# A helical minibinder against a Frankiaceae TIGR00725 family protein

The starting design was a 63-residue minibinder that laid two helices against a TIGR00725 family protein from Frankiaceae.

Starting design: SIEHWSRKDLKEFKALVALMMEALKEDYEEQKAKGGSEAQLNRIRAAYEQSKARYEELKRLLA

Target: MSWPAGVDANFARVQIGVVGPGAAEATPARYELARQVGNLLARAGALVICGGLGGVMEGVARGAHEAGGLCVGIVPGHDRGAANRYLSAVVCSGIGEKRNEMVVDSSDALVVIGGNEGTVNEVLLAKKHGVAAFGLDCAPVVTGGRRLDAVVIVDEPAQAVARAVATAHAGVRRKG

Predicted complex (target, then binder):
Amino acid sequence: MSWPAGVDANFARVQIGVVGPGAAEATPARYELARQVGNLLARAGALVICGGLGGVMEGVARGAHEAGGLCVGIVPGHDRGAANRYLSAVVCSGIGEKRNEMVVDSSDALVVIGGNEGTVNEVLLAKKHGVAAFGLDCAPVVTGGRRLDAVVIVDEPAQAVARAVATAHAGVRRKG
Amino acid sequence: SIEHWSRKDLKEFKALVALMMEALKEDYEEQKAKGGSEAQLNRIRAAYEQSKARYEELKRLLA
Repeated sequence: MSWPAGVDANFARVQIGVVGPGAAEATPARYELARQVGNLLARAGALVICGGLGGVMEGVARGAHEAGGLCVGIVPGHDRGAANRYLSAVVCSGIGEKRNEMVVDSSDALVVIGGNEGTVNEVLLAKKHGVAAFGLDCAPVVTGGRRLDAVVIVDEPAQAVARAVATAHAGVRRKG
Repeated sequence: SIEHWSRKDLKEFKALVALMMEALKEDYEEQKAKGGSEAQLNRIRAAYEQSKARYEELKRLLA
């Protein structure tokens, strides 16, 4: 395959959402996966979007912070004090759980870490809105006895990040 | 700048960039086959060239 020569590298940041269990349900292993994902996303030059609270959301914000990158948290309430300590910016949505739609819709692609009831809802929302989702340590989505092709399961943090960032640059999923 | 990163971190980032290049090649071919716009194909191409330039820099730093 032949690529054209010479391209200006001054592109807008892609926005990658990361979703997963909160503080009550996140395991240490999933927290560490989130931290690795955040670090890699920051190194890749992405802006990280998350729900701003604990668990996976905190892990990813921490990883991005440690790599000198940016992470924006969209919290459900009115109080910035509810947000984890690693965010670059906090948006107080004030709309409760509906803020999960803001996380998904603010994302060019999604990385999903773990699988709980809330994570399934975000994956289904991503599918509905045409946002590609790549899953680490999560089960395939099954509803009504049928497996949905709503999330692409990957084995390693680097694969999830590479796929999400590549899809974001493609721009296809945002038109969905 | 990445020149001050540990050798371990540079190797890990080089592996990530290689994966990004492969994913971008696949996305380009998929969008081309679907009749993607020239603007879209150019965005993918630009992202690939940026990743390739980064990959070559990492090769030099690890040499």

On binder helix 1, Leu16, Leu19, Met20 and Leu24 covered the target's alanine-rich helix from Ala158 to Ala166. Binder Trp5, Asp9 and Phe13 gathered around target Arg43, while helix 2 reached target His169, Ala170 and the N-terminal loop.

All structures and binding outcomes here came from computation, not experiment. Each candidate was made from the parent sequence, the best design so far, and its edits were carried forward only where stated.

## The helical face and its flanks

Candidate 1 combined p.Leu16Gln, p.Tyr28Ile and p.Ala46Ser and was predicted to weaken binding greatly. No reliable pose emerged. Binder Leu16 had rested among target Leu40, Ala158, Val161 and Ala162, where a polar amide probably fitted poorly, though the other edits also altered residues touching target Trp3 and Val7.

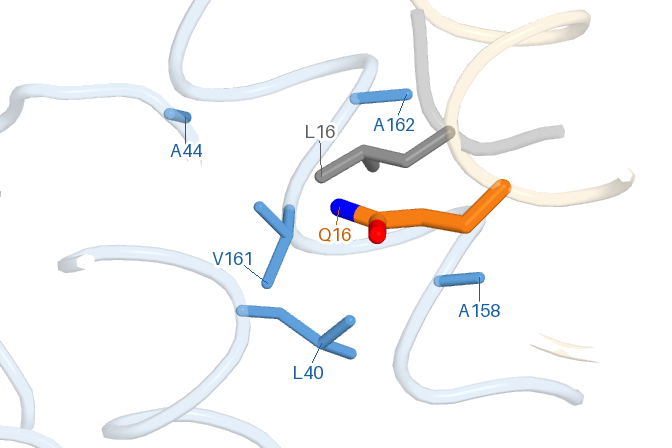
The p.Leu16Gln site, with the old side chain gray, the new one orange, and target Leu40, Ala44, Ala158, Val161 and Ala162 blue. These views use one predicted model apiece and draw its polar contacts as dashes; only those that persist from model to model count as bonds in the text.

Candidate 2, with p.Leu16Phe, p.Ala23Val and p.Ser51Tyr, was predicted to strengthen binding and became the parent sequence. In a shifted pose, binder Phe16 kept leucine's contacts and added target Ala44. Binder Val23 settled against target Ala162 and Arg163, and Tyr51 grazed target Ala44, Val165 and His169. Larger side chains plausibly filled space over the small alanines, but their contributions could not be separated.

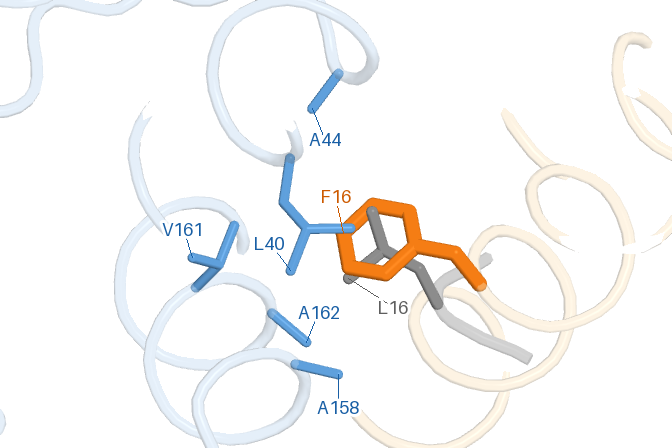
The p.Leu16Phe edit among target Leu40, Ala44, Ala158, Val161 and Ala162.

With p.Phe13Lys, p.Tyr51Phe and p.Arg54Lys, candidate 3 was predicted to bind far more weakly, and its placement was uncertain. Binder Phe13 had lain against target Arg43, so lysine may have brought charge repulsion. The two edited helix 2 residues had made only light contact.

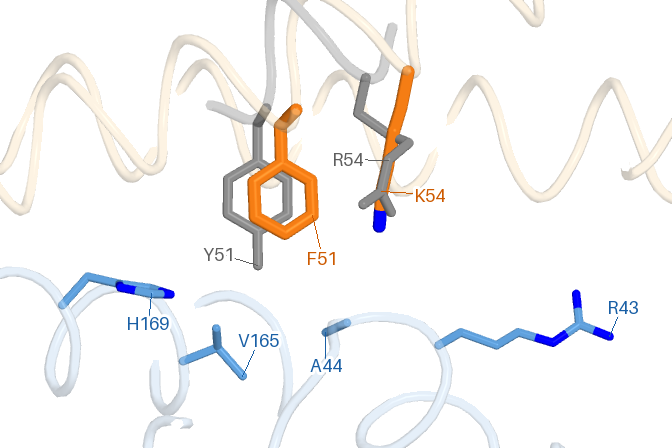
The p.Tyr51Phe and p.Arg54Lys edits near target Arg43, Ala44, Val165 and His169.

Candidate 4 carried p.Glu12Trp, p.Met20Tyr and p.Tyr51Val, and predicted binding weakened sharply. No dependable pose formed. Binder Met20 had fitted against target Ala162, Val165 and Ala166, perhaps too closely for a rigid ring to replace it. Binder Tyr51 had touched only lightly, and Glu12 had no steady partner.

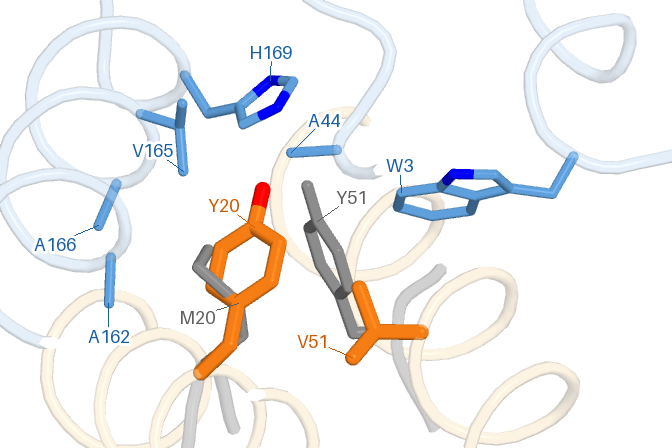
The p.Met20Tyr and p.Tyr51Val edits with target Trp3, Ala44, Ala162, Val165, Ala166 and His169.

## Target Arg43 and the ends of the interface

Candidate 5 joined p.Trp5Phe, p.Gln40Lys and p.Gln50Asp and was predicted to weaken binding. Binder Phe5 stayed on target Arg43 and reached Ala67, while Lys40 barely met the target and Asp50 made no steady contact. The pose shifted, costing binder Asp9 its salt bridge to target Arg43 and binder Phe16 its contact with target Ala44, which may have outweighed the gains.

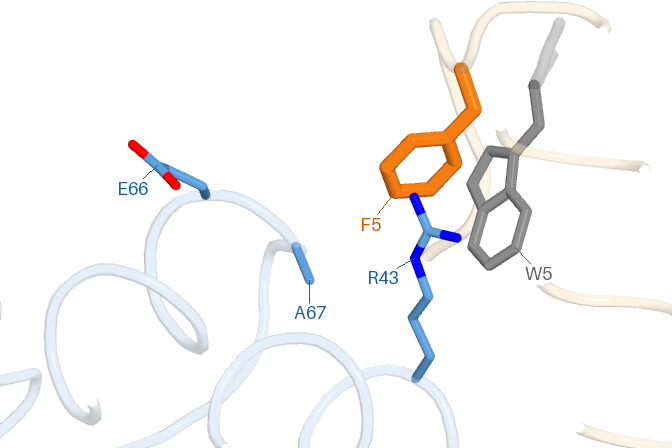
The p.Trp5Phe edit beside target Arg43, Glu66 and Ala67.

In candidate 6, p.Asp9Glu alone left predicted binding about the same. Both acids formed a salt bridge with target Arg43, suggesting room for the extra methylene.

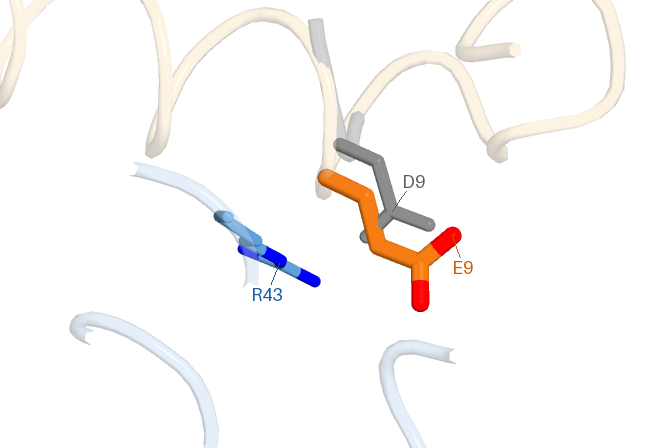
The p.Asp9Glu edit beside target Arg43.

Candidate 7 grouped p.Asp9Glu, p.Phe16Asn and p.Ala47Arg, which were predicted to weaken binding severely. It could not be placed reliably. Since Glu9 had been tolerated alone, the likelier causes were polar asparagine in the hydrophobic patch around target Leu40, or bulky arginine where binder Ala47 had met target His169.

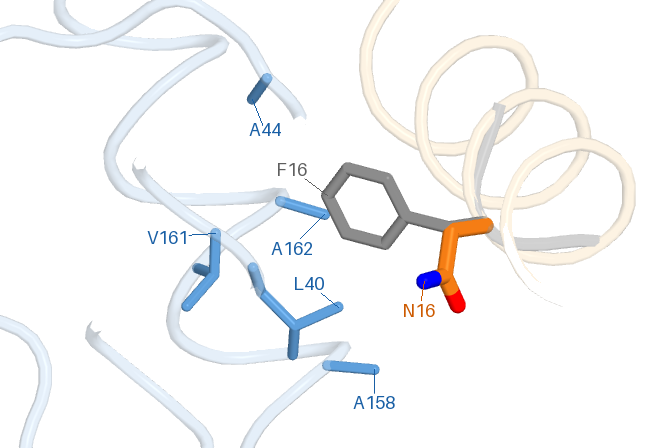
The p.Phe16Asn edit, laid onto the earlier design's pose, with target Leu40, Ala44, Ala158, Val161 and Ala162.

Candidate 8's only edit, p.Asp27Thr, was predicted to strengthen binding and entered the parent sequence. On helix 1, Asp27 had only brushed target Ala166, whereas threonine packed against it. An uncharged, methyl-bearing side chain probably suited that nonpolar spot. The binder's own Arg43 also gained a hydrogen bond to the target His169 backbone, although the Asp9 salt bridge and some packing by binder Phe16 and Met20 were lost.

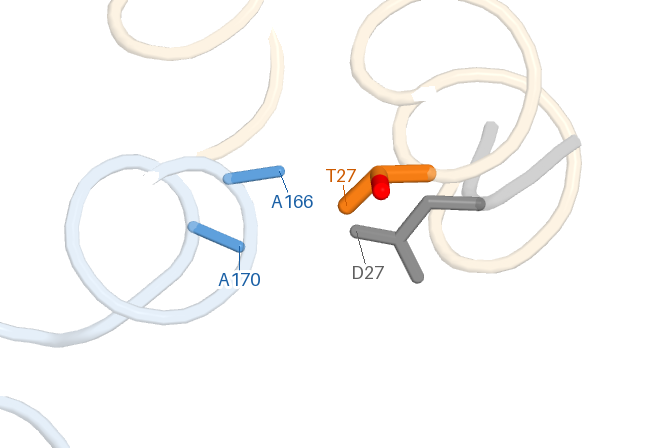
The p.Asp27Thr edit near target Ala166 and Ala170.

For candidate 9, p.Asp9Glu, p.Lys25Ile and p.Asn42Gln made little difference to predicted binding. Binder Asp9 had by then only skimmed target Arg43, and Glu9 found no steady contact. Binder positions 25 and 42 lacked one both before and after.

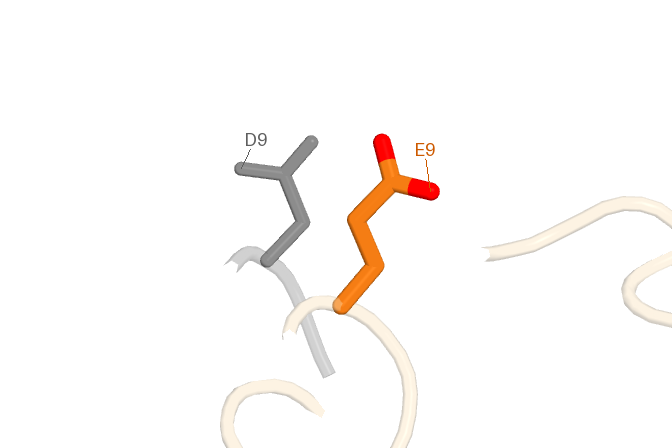
The p.Asp9Glu edit, with no target residue close enough to draw.

Candidate 10 took p.Asp9Glu by itself, and predicted binding was essentially unchanged. Either acid made only glancing contact with target Arg43.

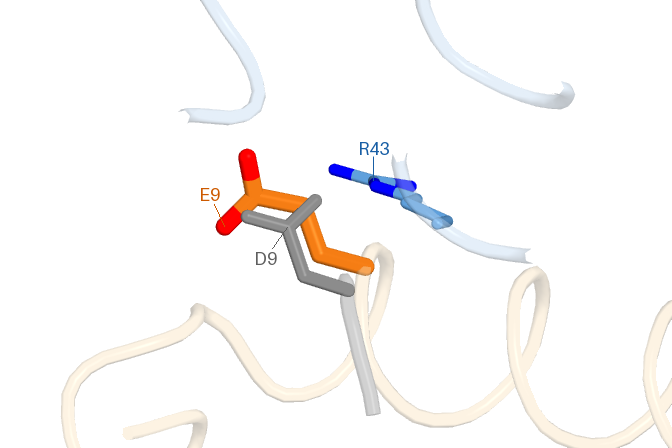
The p.Asp9Glu edit with target Arg43.

## Along the target's C-terminal helix

Candidate 11 brought together p.Met20Lys, p.Val23Ala and p.Gln31Leu, with much weaker binding predicted. Binder Lys20 formed a salt bridge to target Asp8 but gave up methionine's contact with target Val165, while positions 23 and 31 kept their partners. The pose moved, and binder Trp5 and Phe13 left target Arg43. The new charge pair apparently could not replace the lost packing.

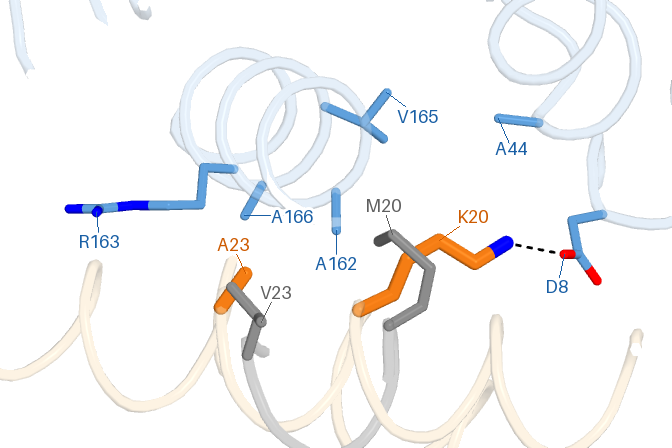
The p.Val23Ala and p.Met20Lys edits with target Asp8, Ala44, Ala162, Arg163, Val165 and Ala166.

The edits in candidate 12, p.Phe13Glu, p.Leu24Trp and p.Gln40Phe, were predicted to weaken binding greatly and left no trustworthy pose. Tryptophan may have crowded target Ala166 and His169, where leucine had fitted. The binder also lost the ring that had lain on target Arg43 and the amide that had hydrogen-bonded to the target Ala170 backbone.

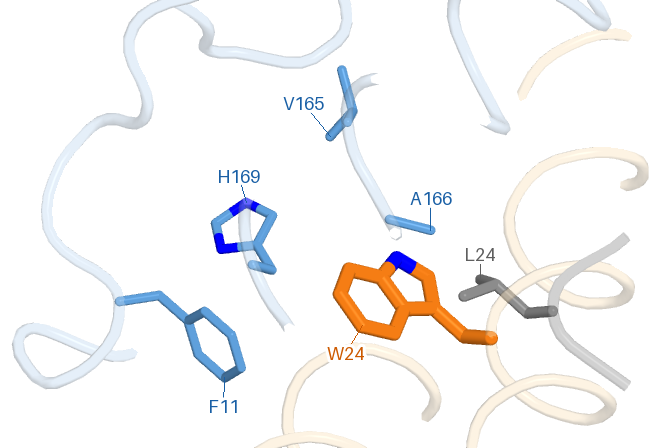
The p.Leu24Trp edit near target Phe11, Val165, Ala166 and His169.

Candidate 13 contained p.Phe13Trp, p.Leu19Phe and p.Ala47Glu, and a large loss of binding was predicted. All three positions kept their partners, and binder Glu47 added a hydrogen bond to target His169. The pose shifted and binder Phe16 left target Ala44, but the contacts did not explain so large a decline.

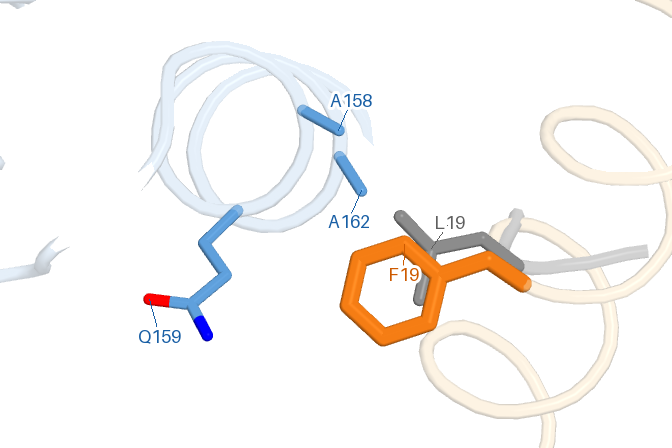
The p.Leu19Phe edit beside target Ala158, Gln159 and Ala162.

## The rim and the target's terminal loops

Candidate 14, p.Ala63Gln, left predicted binding about level. Neither side chain at the binder's C-terminus made steady contact with the target.

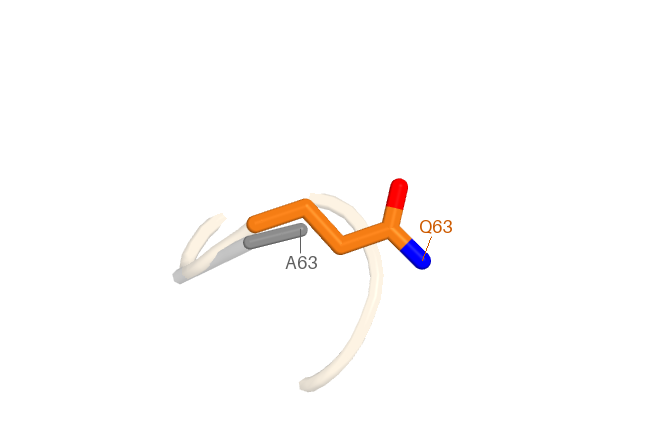
The p.Ala63Gln edit, with no target residue near enough to show.

Together, p.Ala18Pro, p.Gln40Ala and p.Gln50Asp were predicted to strengthen binding, making candidate 15 the parent sequence. Binder Pro18 had no steady contact, Ala40 lost glutamine's hydrogen bond to the target Ala170 backbone, and Asp50 newly grazed target Gly6 and Val7. The benefit may have been indirect: binder Ile2 and Trp5 gained packing on target Trp3, as did binder Asp9 on target Arg43. No single edit could be credited.

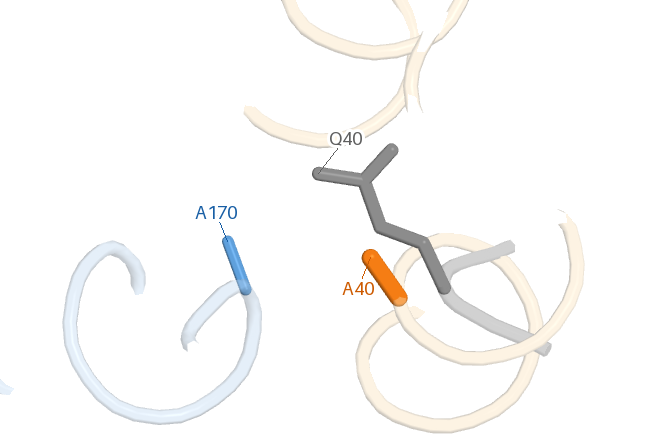
The p.Gln40Ala edit beside target Ala170.

Candidate 16 introduced p.Leu19Lys, p.Arg43Lys and p.Arg54Pro and was predicted to weaken binding sharply. Binder Lys19 lost leucine's contact with target Ala162, and Lys43 lacked arginine's hydrogen bonds to the target His169 and Ala170 backbone. Binder Pro54 still touched target Trp3 but may have distorted helix 2, whose Tyr51 and Glu57 lost hydrogen bonds to target Ala44 and Trp3, respectively.

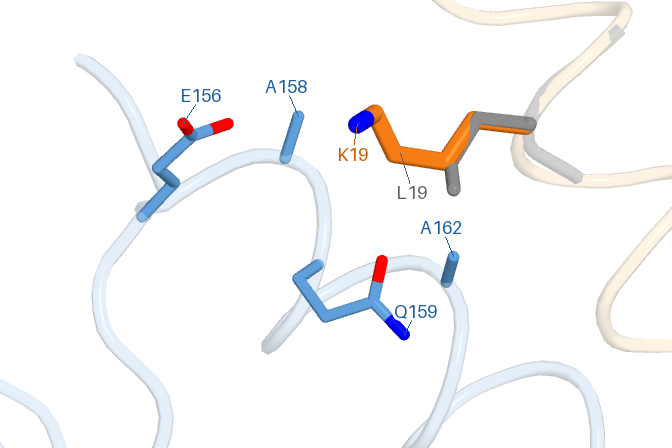
The p.Leu19Lys edit near target Glu156, Ala158, Gln159 and Ala162.

In candidate 17, p.Phe13Tyr alone weakened predicted binding greatly. Binder Phe13 had nestled among target Trp3, Arg43 and Ala44. Tyrosine gained a hydrogen bond to the target Arg43 backbone but lost the Ala44 contact. Fitting the hydroxyl into this snug site probably cost more than the bond returned.

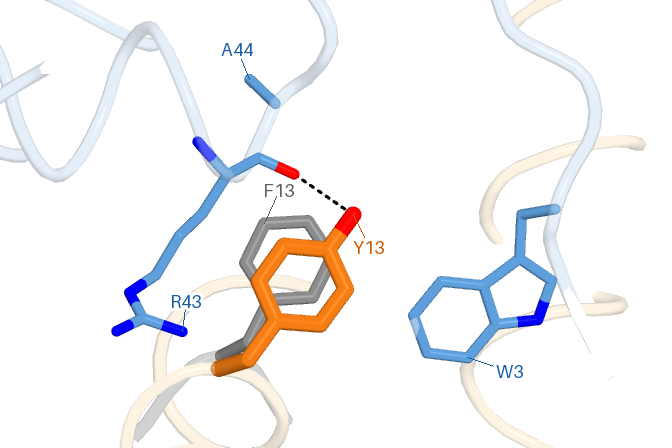
The p.Phe13Tyr edit among target Trp3, Arg43 and Ala44.

Candidate 18, p.Ile44Val, was predicted to leave binding much as it was. The smaller branched side chain on helix 2 kept contact with target Ala170 and also met His169, so the extra carbon seemed dispensable.

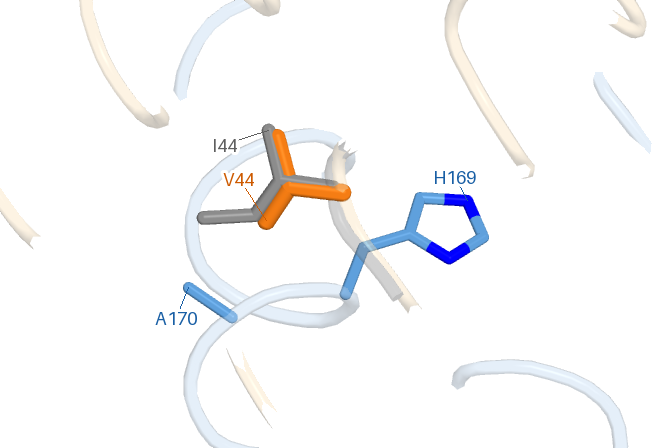
The p.Ile44Val edit beside target His169 and Ala170.

## The whole interface

Candidate 15 was the best design, with a confidently modelled interface and far stronger predicted binding than the start. It carried p.Leu16Phe, p.Ala18Pro, p.Ala23Val, p.Asp27Thr, p.Gln40Ala, p.Gln50Asp and p.Ser51Tyr.

Final design: SIEHWSRKDLKEFKAFVPLMMEVLKETYEEQKAKGGSEAALNRIRAAYEDYKARYEELKRLLA

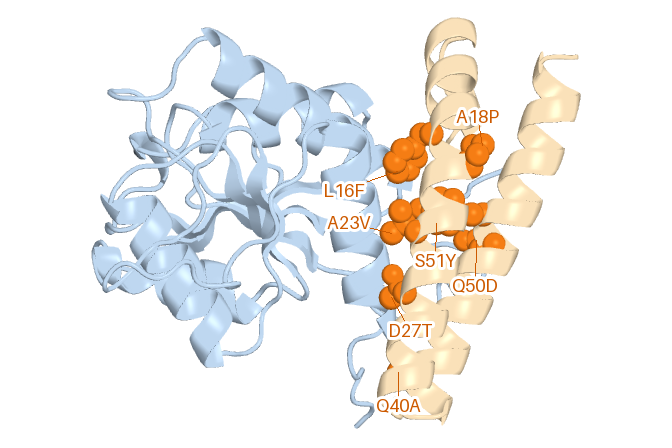
The final complex, with the target pale blue, the binder pale orange, and side chains that differ from the start as orange spheres.

The predictions favored a largely nonpolar stripe on binder helix 1: Phe16 over target Leu40 and Val161, followed by Leu19, Met20, Val23, Leu24 and Thr27 along the alanine-rich helix. Single edits gave the clearest evidence, favoring threonine over aspartate at binder position 27, and phenylalanine over tyrosine at 13, between target Trp3 and Arg43. On binder helix 2, the favored design placed small Ala47 against target His169, used Arg43 and Tyr51 for hydrogen bonds to the target backbone, and covered target Trp3 with Arg54, Glu57 and Leu58.

Binder positions 9, 44 and 63 tolerated the modest changes tried. The predictions argued against charge at 13, 19 or 20, polar residues at 16, large rings at 19, 20 or 24, long charged side chains at 47, and proline at 54, although each of these warnings came from edits made in combination.